# Fitting a nanobody to a cytochrome c biogenesis protein

A valine, flanked by leucines in a loop, marks this site on an Ig-like domain-containing cytochrome c-type biogenesis protein H from unclassified Elusimicrobiota.

Target: MRARALACLAAALFAGACVPSSESAKLRVQGAITAAPHLQRKAEQSDFVLLIVAMNAGGVPVAVRRVLHPKLPLDYALTEEDLVLPGPVRGPLTVKVHASTHGQAGITTHGDLGGTHPGPVDTEAREVNIVIDREF

Starting nanobody: QVQLVESGGGLVQPGGSLRLSCAASGFTLSDYSVNWYRQVPGQGLEWVTSILSEGFTFYADSVKGRFTVSRDNPKSTVSLQMNSLKPEDTGVYYCMAFRVRPKRSYHWGQGTQVTVSS

Structure prediction before any mutation:
Amino acid sequence: MRARALACLAAALFAGACVPSSESAKLRVQGAITAAPHLQRKAEQSDFVLLIVAMNAGGVPVAVRRVLHPKLPLDYALTEEDLVLPGPVRGPLTVKVHASTHGQAGITTHGDLGGTHPGPVDTEAREVNIVIDREF
Amino acid sequence: QVQLVESGGGLVQPGGSLRLSCAASGFTLSDYSVNWYRQVPGQGLEWVTSILSEGFTFYADSVKGRFTVSRDNPKSTVSLQMNSLKPEDTGVYYCMAFRVRPKRSYHWGQGTQVTVSS
Repeated sequence: MRARALACLAAALFAGACVPSSESAKLRVQGAITAAPHLQRKAEQSDFVLLIVAMNAGGVPVAVRRVLHPKLPLDYALTEEDLVLPGPVRGPLTVKVHASTHGQAGITTHGDLGGTHPGPVDTEAREVNIVIDREF
Repeated sequence: QVQLVESGGGLVQPGGSLRLSCAASGFTLSDYSVNWYRQVPGQGLEWVTSILSEGFTFYADSVKGRFTVSRDNPKSTVSLQMNSLKPEDTGVYYCMAFRVRPKRSYHWGQGTQVTVSS
């Protein structure tokens, strides 16, 4: 509970974005990824890549983990190693998976698969299970 | 000495296109994710798009299908192609580079103005 200097006073010229420079709440989201029975074989194709994505309340991706050649069920974790933005990660998070041959979660093409953990996710949640149940 | 600089902003009519550039000097961009934000005066920053060091891309719903982000690691640049521009795309566009390894680092650009008006 120590007072912390905000490290971004110079960034006030850019609308005051502040990024704390010290230790923050850890990101460690854990769970399993499975597929609906009719999608199992497709989801395990050797050319598929899973992208496991955590998004903040604003819909912004904050952490992304890539898994090549997925075998389901897959135990996964998102940690600070997977961060794509600076600063502390704050819940609630939305955690989802996108499966595709192109590996780009923001672009959906025909034949991609997906799934989303139902409900909000805390930054250190366990049992954040995701079922791949959508085909695009 | 270390800089990230946006360019390519300007005035364009609705339906037009612009290409923004985000160029690094004094450091190598290849280990960084690059994020584009925009700001309308009097409002906070709005996230627009991100491109990871490996080339994966993410887009805000408001720009999907119209904007394309890409990177050119040999040139240490990231580009944002903006098509089918609308008045609500008006704002100052900032790029920000971030990496976790080997040392957690980030850099902000100073912004480039985009104005979409008839």

All structures and binding effects here are computed, and none has been tested experimentally. Numbering is sequential along each chain. Every replacement is in the binder, and each variant is compared with the current lead, initially the starting nanobody.

## 1. L52F

Leu52 in CDR2 rests against the target's Val64 and Val84. True or false: L52F weakens predicted binding.

Result: True. No reliable pose emerges, perhaps because the ring is too bulky beside these valines.

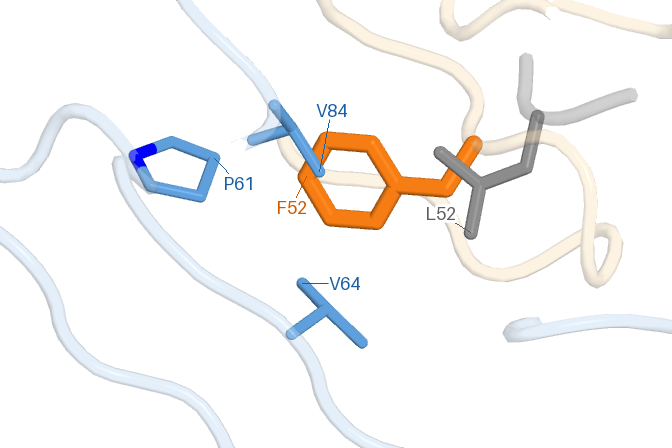
L52F near target Pro61, Val64 and Val84, with the old side chain gray, the new one orange and target residues blue. Here and below, any dashes link polar atoms that lie close in one sampled model; only those that persist from model to model count as bonds in the text.

## 2. F56S

Phe56 in CDR2 lies against the target's Leu51, Arg66 and Gly103. Is F56S predicted to bind more tightly?

Result: No, more weakly. The pose is uncertain, but serine probably cannot cover the surface that the ring spans.

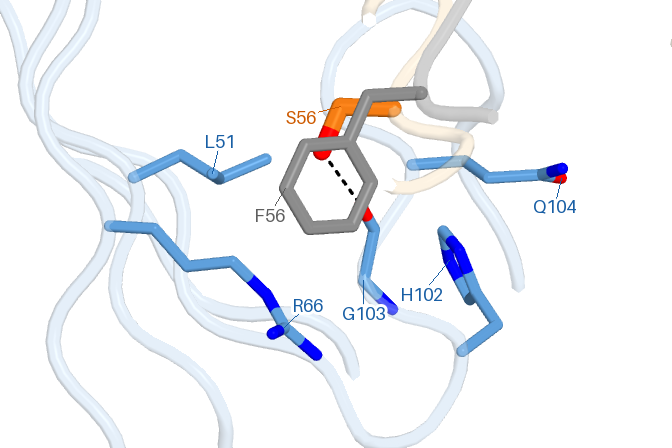
F56S near target Leu51, Arg66 and Gly103.

## 3. Y59K+R104E

Tyr59 in CDR2 contacts the target's Ile107, while Arg104 in CDR3 grazes its Leu83, Pro86 and Gly87. Does Y59K+R104E hurt predicted binding?

Result: Yes, it suffers, and the binder cannot be placed reliably. Losing the ring against Ile107 may matter, but neither replacement is tested alone.

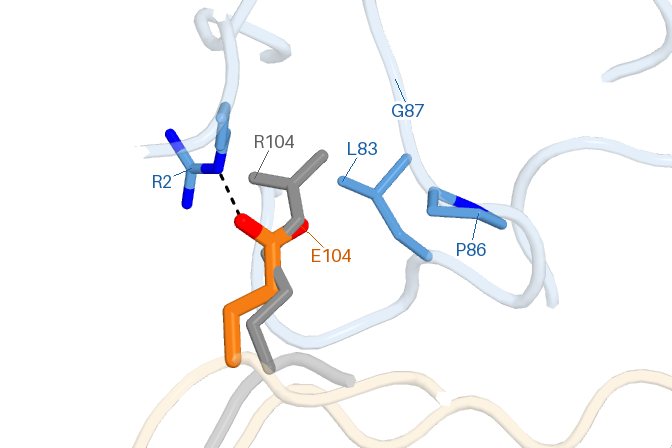
R104E near target Leu83, Pro86 and Gly87.

## 4. L52I

Leu52 still meets the target's Val64 and Val84. Does L52I retain, exceed or fall short of the current lead's predicted binding?

Result: It exceeds it and becomes the current lead. Isoleucine keeps both contacts, while the binder's Ser33 and Val100 settle against target Val84 and Glu81, respectively. Branching nearer the backbone may improve the fit without adding bulk.

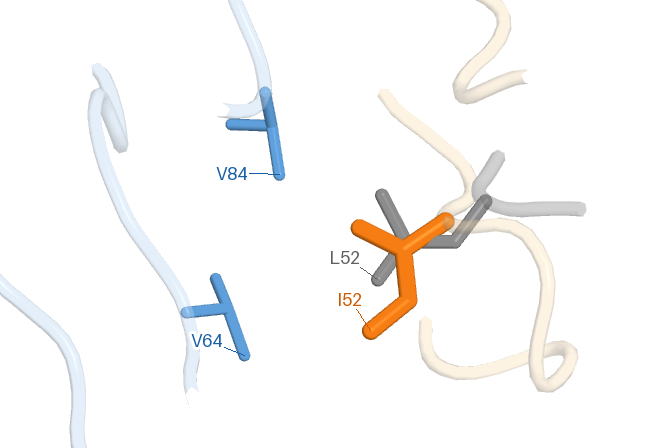
L52I beside target Val64 and Val84.

## 5. F98R

Phe98 in CDR3 covers the target's Leu83, Val84, Leu85 and Pro86. Is F98R predicted to make the binder less sticky?

Result: Yes, far less, with no dependable pose. A flexible, charged side chain probably suits this nonpolar loop poorly.

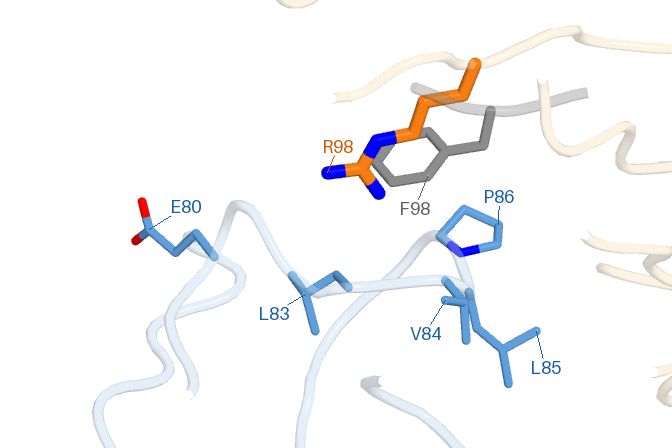
F98R near the target loop from Leu83 to Pro86.

## 6. S50L+E54G

In CDR2, Ser50 has no lasting target contact, and Glu54 lies against the target's Arg66. True or false: S50L+E54G weakens predicted binding.

Result: False. It is far stronger, and both replacements join the current lead. Leu50 reaches the target's Pro61 and Val84, while Gly54 only brushes Arg66.

The binder gives up Ser33's hydrogen bond to the Val84 backbone, Asn35's contact with Leu85 and Ile52's packing against Val84. New nonpolar burial may outweigh these losses, though the two replacements cannot be credited separately.

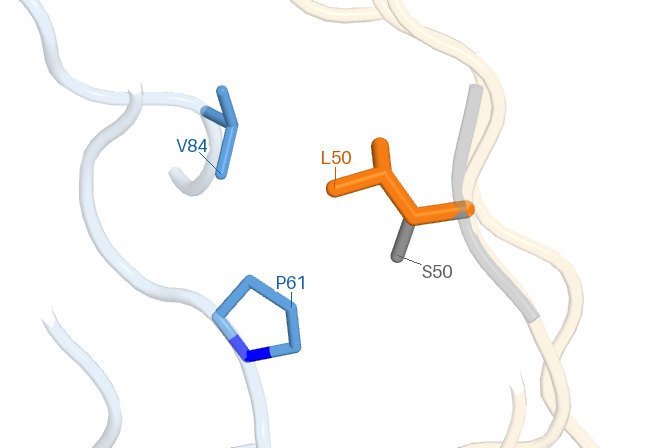
S50L beside target Pro61 and Val84.

## 7. I52N+R104D

Ile52 now only skims the target's Val64 and Val84, and the binder's Arg104 skims target Leu83. Is I52N+R104D predicted to bind more tightly?

Result: No, far more weakly. The pose moves: Asn52 grazes target Leu51 and Val64, Asp104 has no stable partner, and the binder's Phe56 leaves target His102. A polar amide may suit these nonpolar neighbors badly, but the charge reversal could also contribute.

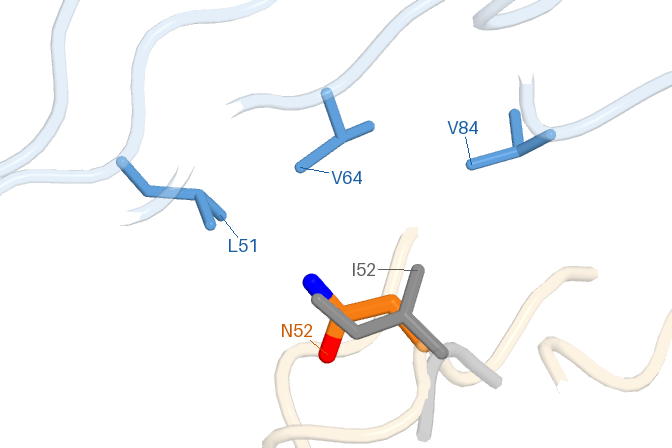
I52N near target Leu51, Val64 and Val84.

## 8. F98H

Phe98 spans the target loop from Leu83 to Pro86. Does F98H hurt predicted binding?

Result: Yes. Histidine touches the same residues, so contacts alone do not explain the loss. Its smaller, more polar ring probably gains less from burial.

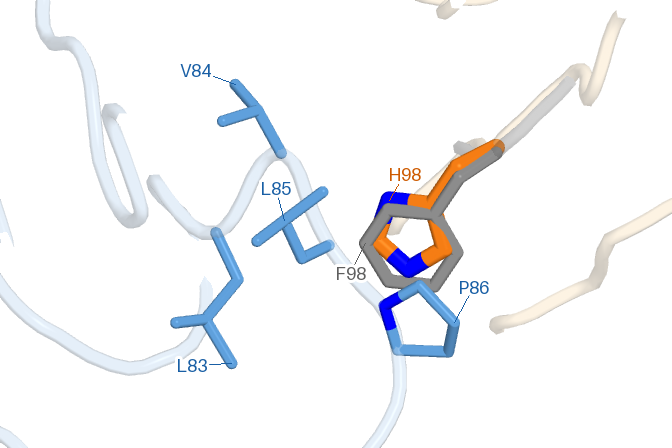
F98H against target Leu83, Val84, Leu85 and Pro86.

## 9. S33H

Ser33 in CDR1 sits against the target's Val84. Does S33H retain, exceed or fall short of the current lead's predicted binding?

Result: It exceeds it and is carried forward. His33 keeps the Val84 contact, and the binder's Ile52 now meets target Arg66. The larger side chain may fill space that serine leaves open.

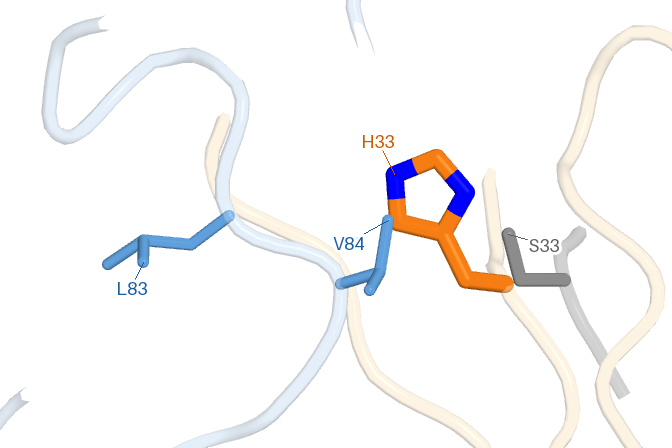
S33H near target Leu83 and Val84.

## 10. L50R

Leu50 nestles against the target's Pro61 and Val84. Is L50R predicted to make the binder less sticky?

Result: Yes, far less. No trustworthy pose is found, plausibly because this nonpolar spot cannot house a long, charged side chain.

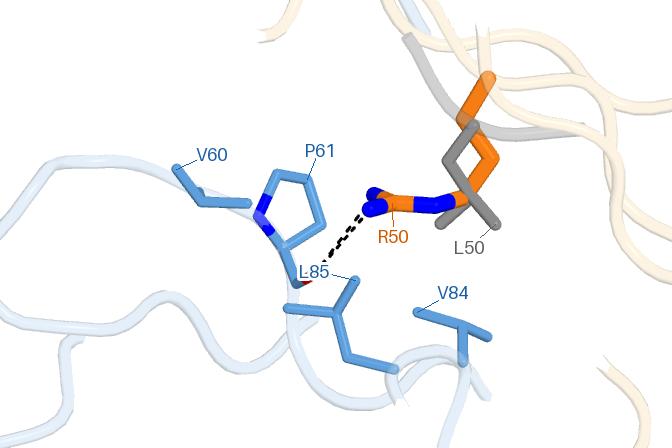
L50R near target Val60, Pro61, Val84 and Leu85.

## 11. L50M

Leu50 again starts against target Pro61 and Val84. True or false: L50M weakens predicted binding.

Result: False; it barely shifts, and leucine stays. Methionine keeps both contacts and adds target Leu85. However, the binder's Ile52 leaves Arg66, and its Asn35 and Thr57 lose hydrogen bonds to the backbones of target Val84 and Gly103, respectively. These changes may offset each other.

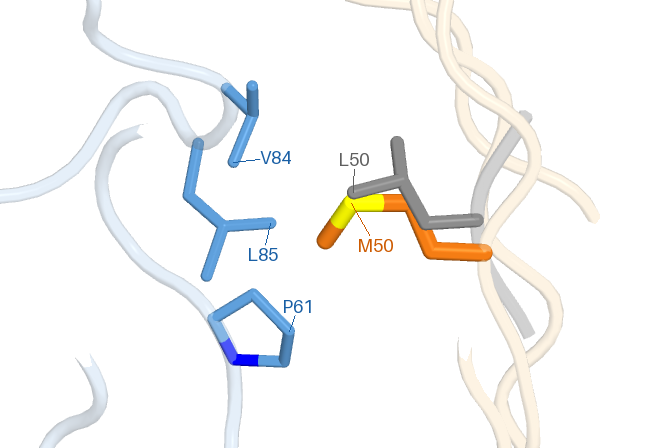
L50M beside target Pro61, Val84 and Leu85.

## 12. L50D

The current lead still has Leu50 against target Pro61 and Val84. Is L50D predicted to bind more tightly?

Result: No, more weakly. Aspartate hardly reaches either residue, and the same contacts are lost as with methionine. The binder's His33 gains a hydrogen bond to the target's Leu83 backbone, and Ile52 meets Val64 and Val84. These gains apparently cannot repay a short, charged group in nonpolar surroundings.

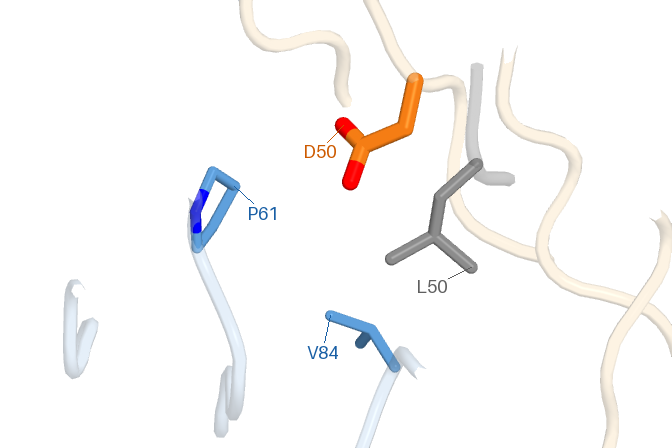
L50D near target Pro61 and Val84.

## 13. F98E

Phe98 lies along target residues Leu83 through Pro86. Does F98E hurt predicted binding?

Result: Yes, greatly. Glutamate packs only against Val84, though it hydrogen-bonds to the Leu85 backbone. The binder's Ile52 leaves target Arg66, and its Thr57 loses a backbone hydrogen bond with target Ala105. The new polar link seems a poor trade for broad nonpolar cover.

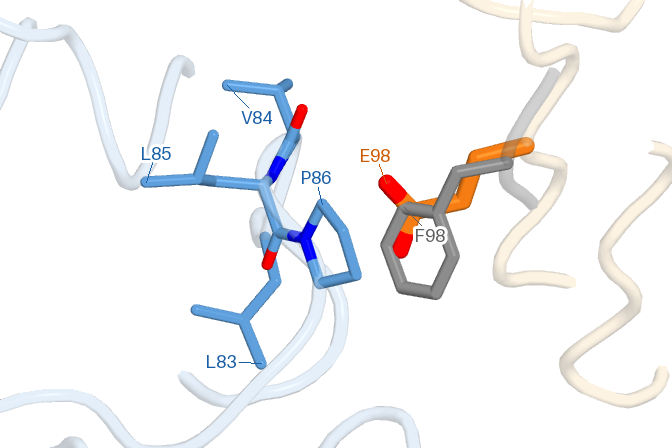
F98E near target Leu83, Val84, Leu85 and Pro86.

## 14. F98V

Phe98 remains across the target's Leu83 to Pro86 stretch. Does F98V retain, exceed or fall short of the current lead's predicted binding?

Result: It falls far short. Valine reaches only Val84, and the pose changes. The binder's Phe56 trades target Arg66 for Ser100, and its Thr57 loses backbone hydrogen bonds with Gly103 and Ala105. New links from binder Ile52 to Val64 and binder Gly55 to Gly106 do not compensate. Nonpolar character seems insufficient without the ring's breadth.

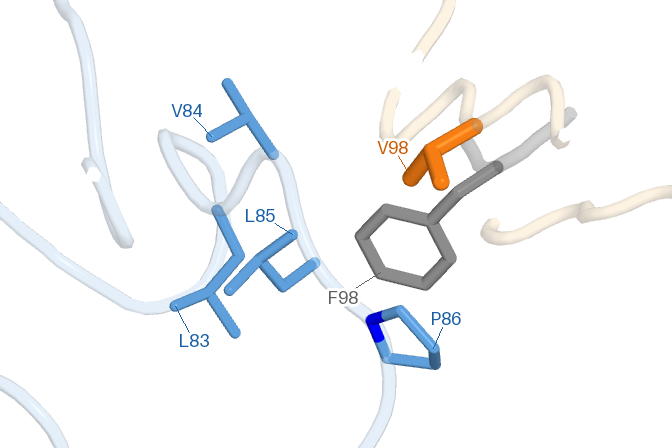
F98V near target Leu83, Val84, Leu85 and Pro86.

## 15. M96V

Met96 in CDR3 touches the target's Pro86. Is M96V predicted to make the binder less sticky?

Result: No, about equally sticky, and methionine stays. Valine makes no persistent target contact, suggesting that this one contributes little.

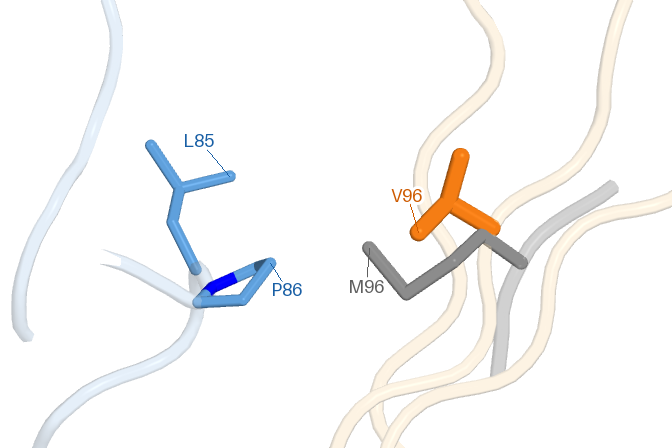
M96V near target Leu85 and Pro86.

## What the target favors

The best design carries S33H+S50L+L52I+E54G. It has a confidently modeled interface and far stronger predicted binding than the start.

Final nanobody: QVQLVESGGGLVQPGGSLRLSCAASGFTLSDYHVNWYRQVPGQGLEWVTLIISGGFTFYADSVKGRFTVSRDNPKSTVSLQMNSLKPEDTGVYYCMAFRVRPKRSYHWGQGTQVTVSS

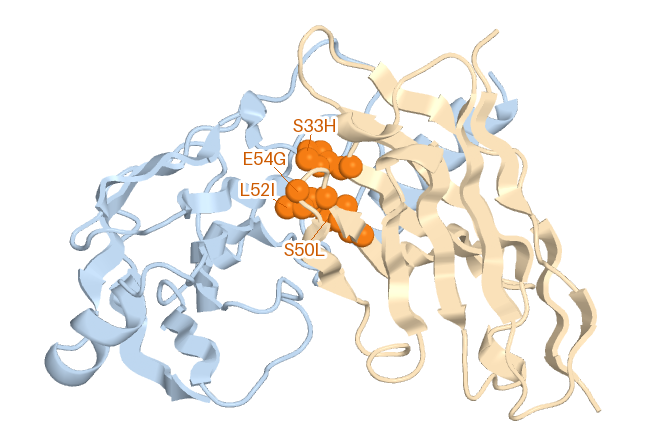
The final complex, with the target pale blue, the binder pale orange and side chains that differ from the start as orange spheres.

The predictions favor broad nonpolar cover. In the binder, that means phenylalanine at 98 across the target's Leu83 to Pro86 loop, and at 56 against its Val49, Leu51, Arg66 and Gly103. Binder position 50 suits leucine or methionine against Pro61 and Val84, while 52 prefers isoleucine and 33 prefers histidine to serine. Position 96 tolerates valine.

The binder's Trp47 and Phe58 also cover target Pro61, and its Tyr59 meets Ile107. Binder Asn35 and Thr57 hydrogen-bond to the target backbone, and Arg101 forms a salt bridge with Glu81. None of these is tested alone.

The predictions argue against charge at binder positions 50 and 98, smaller side chains at 56 and 98, and a bulky ring at 52.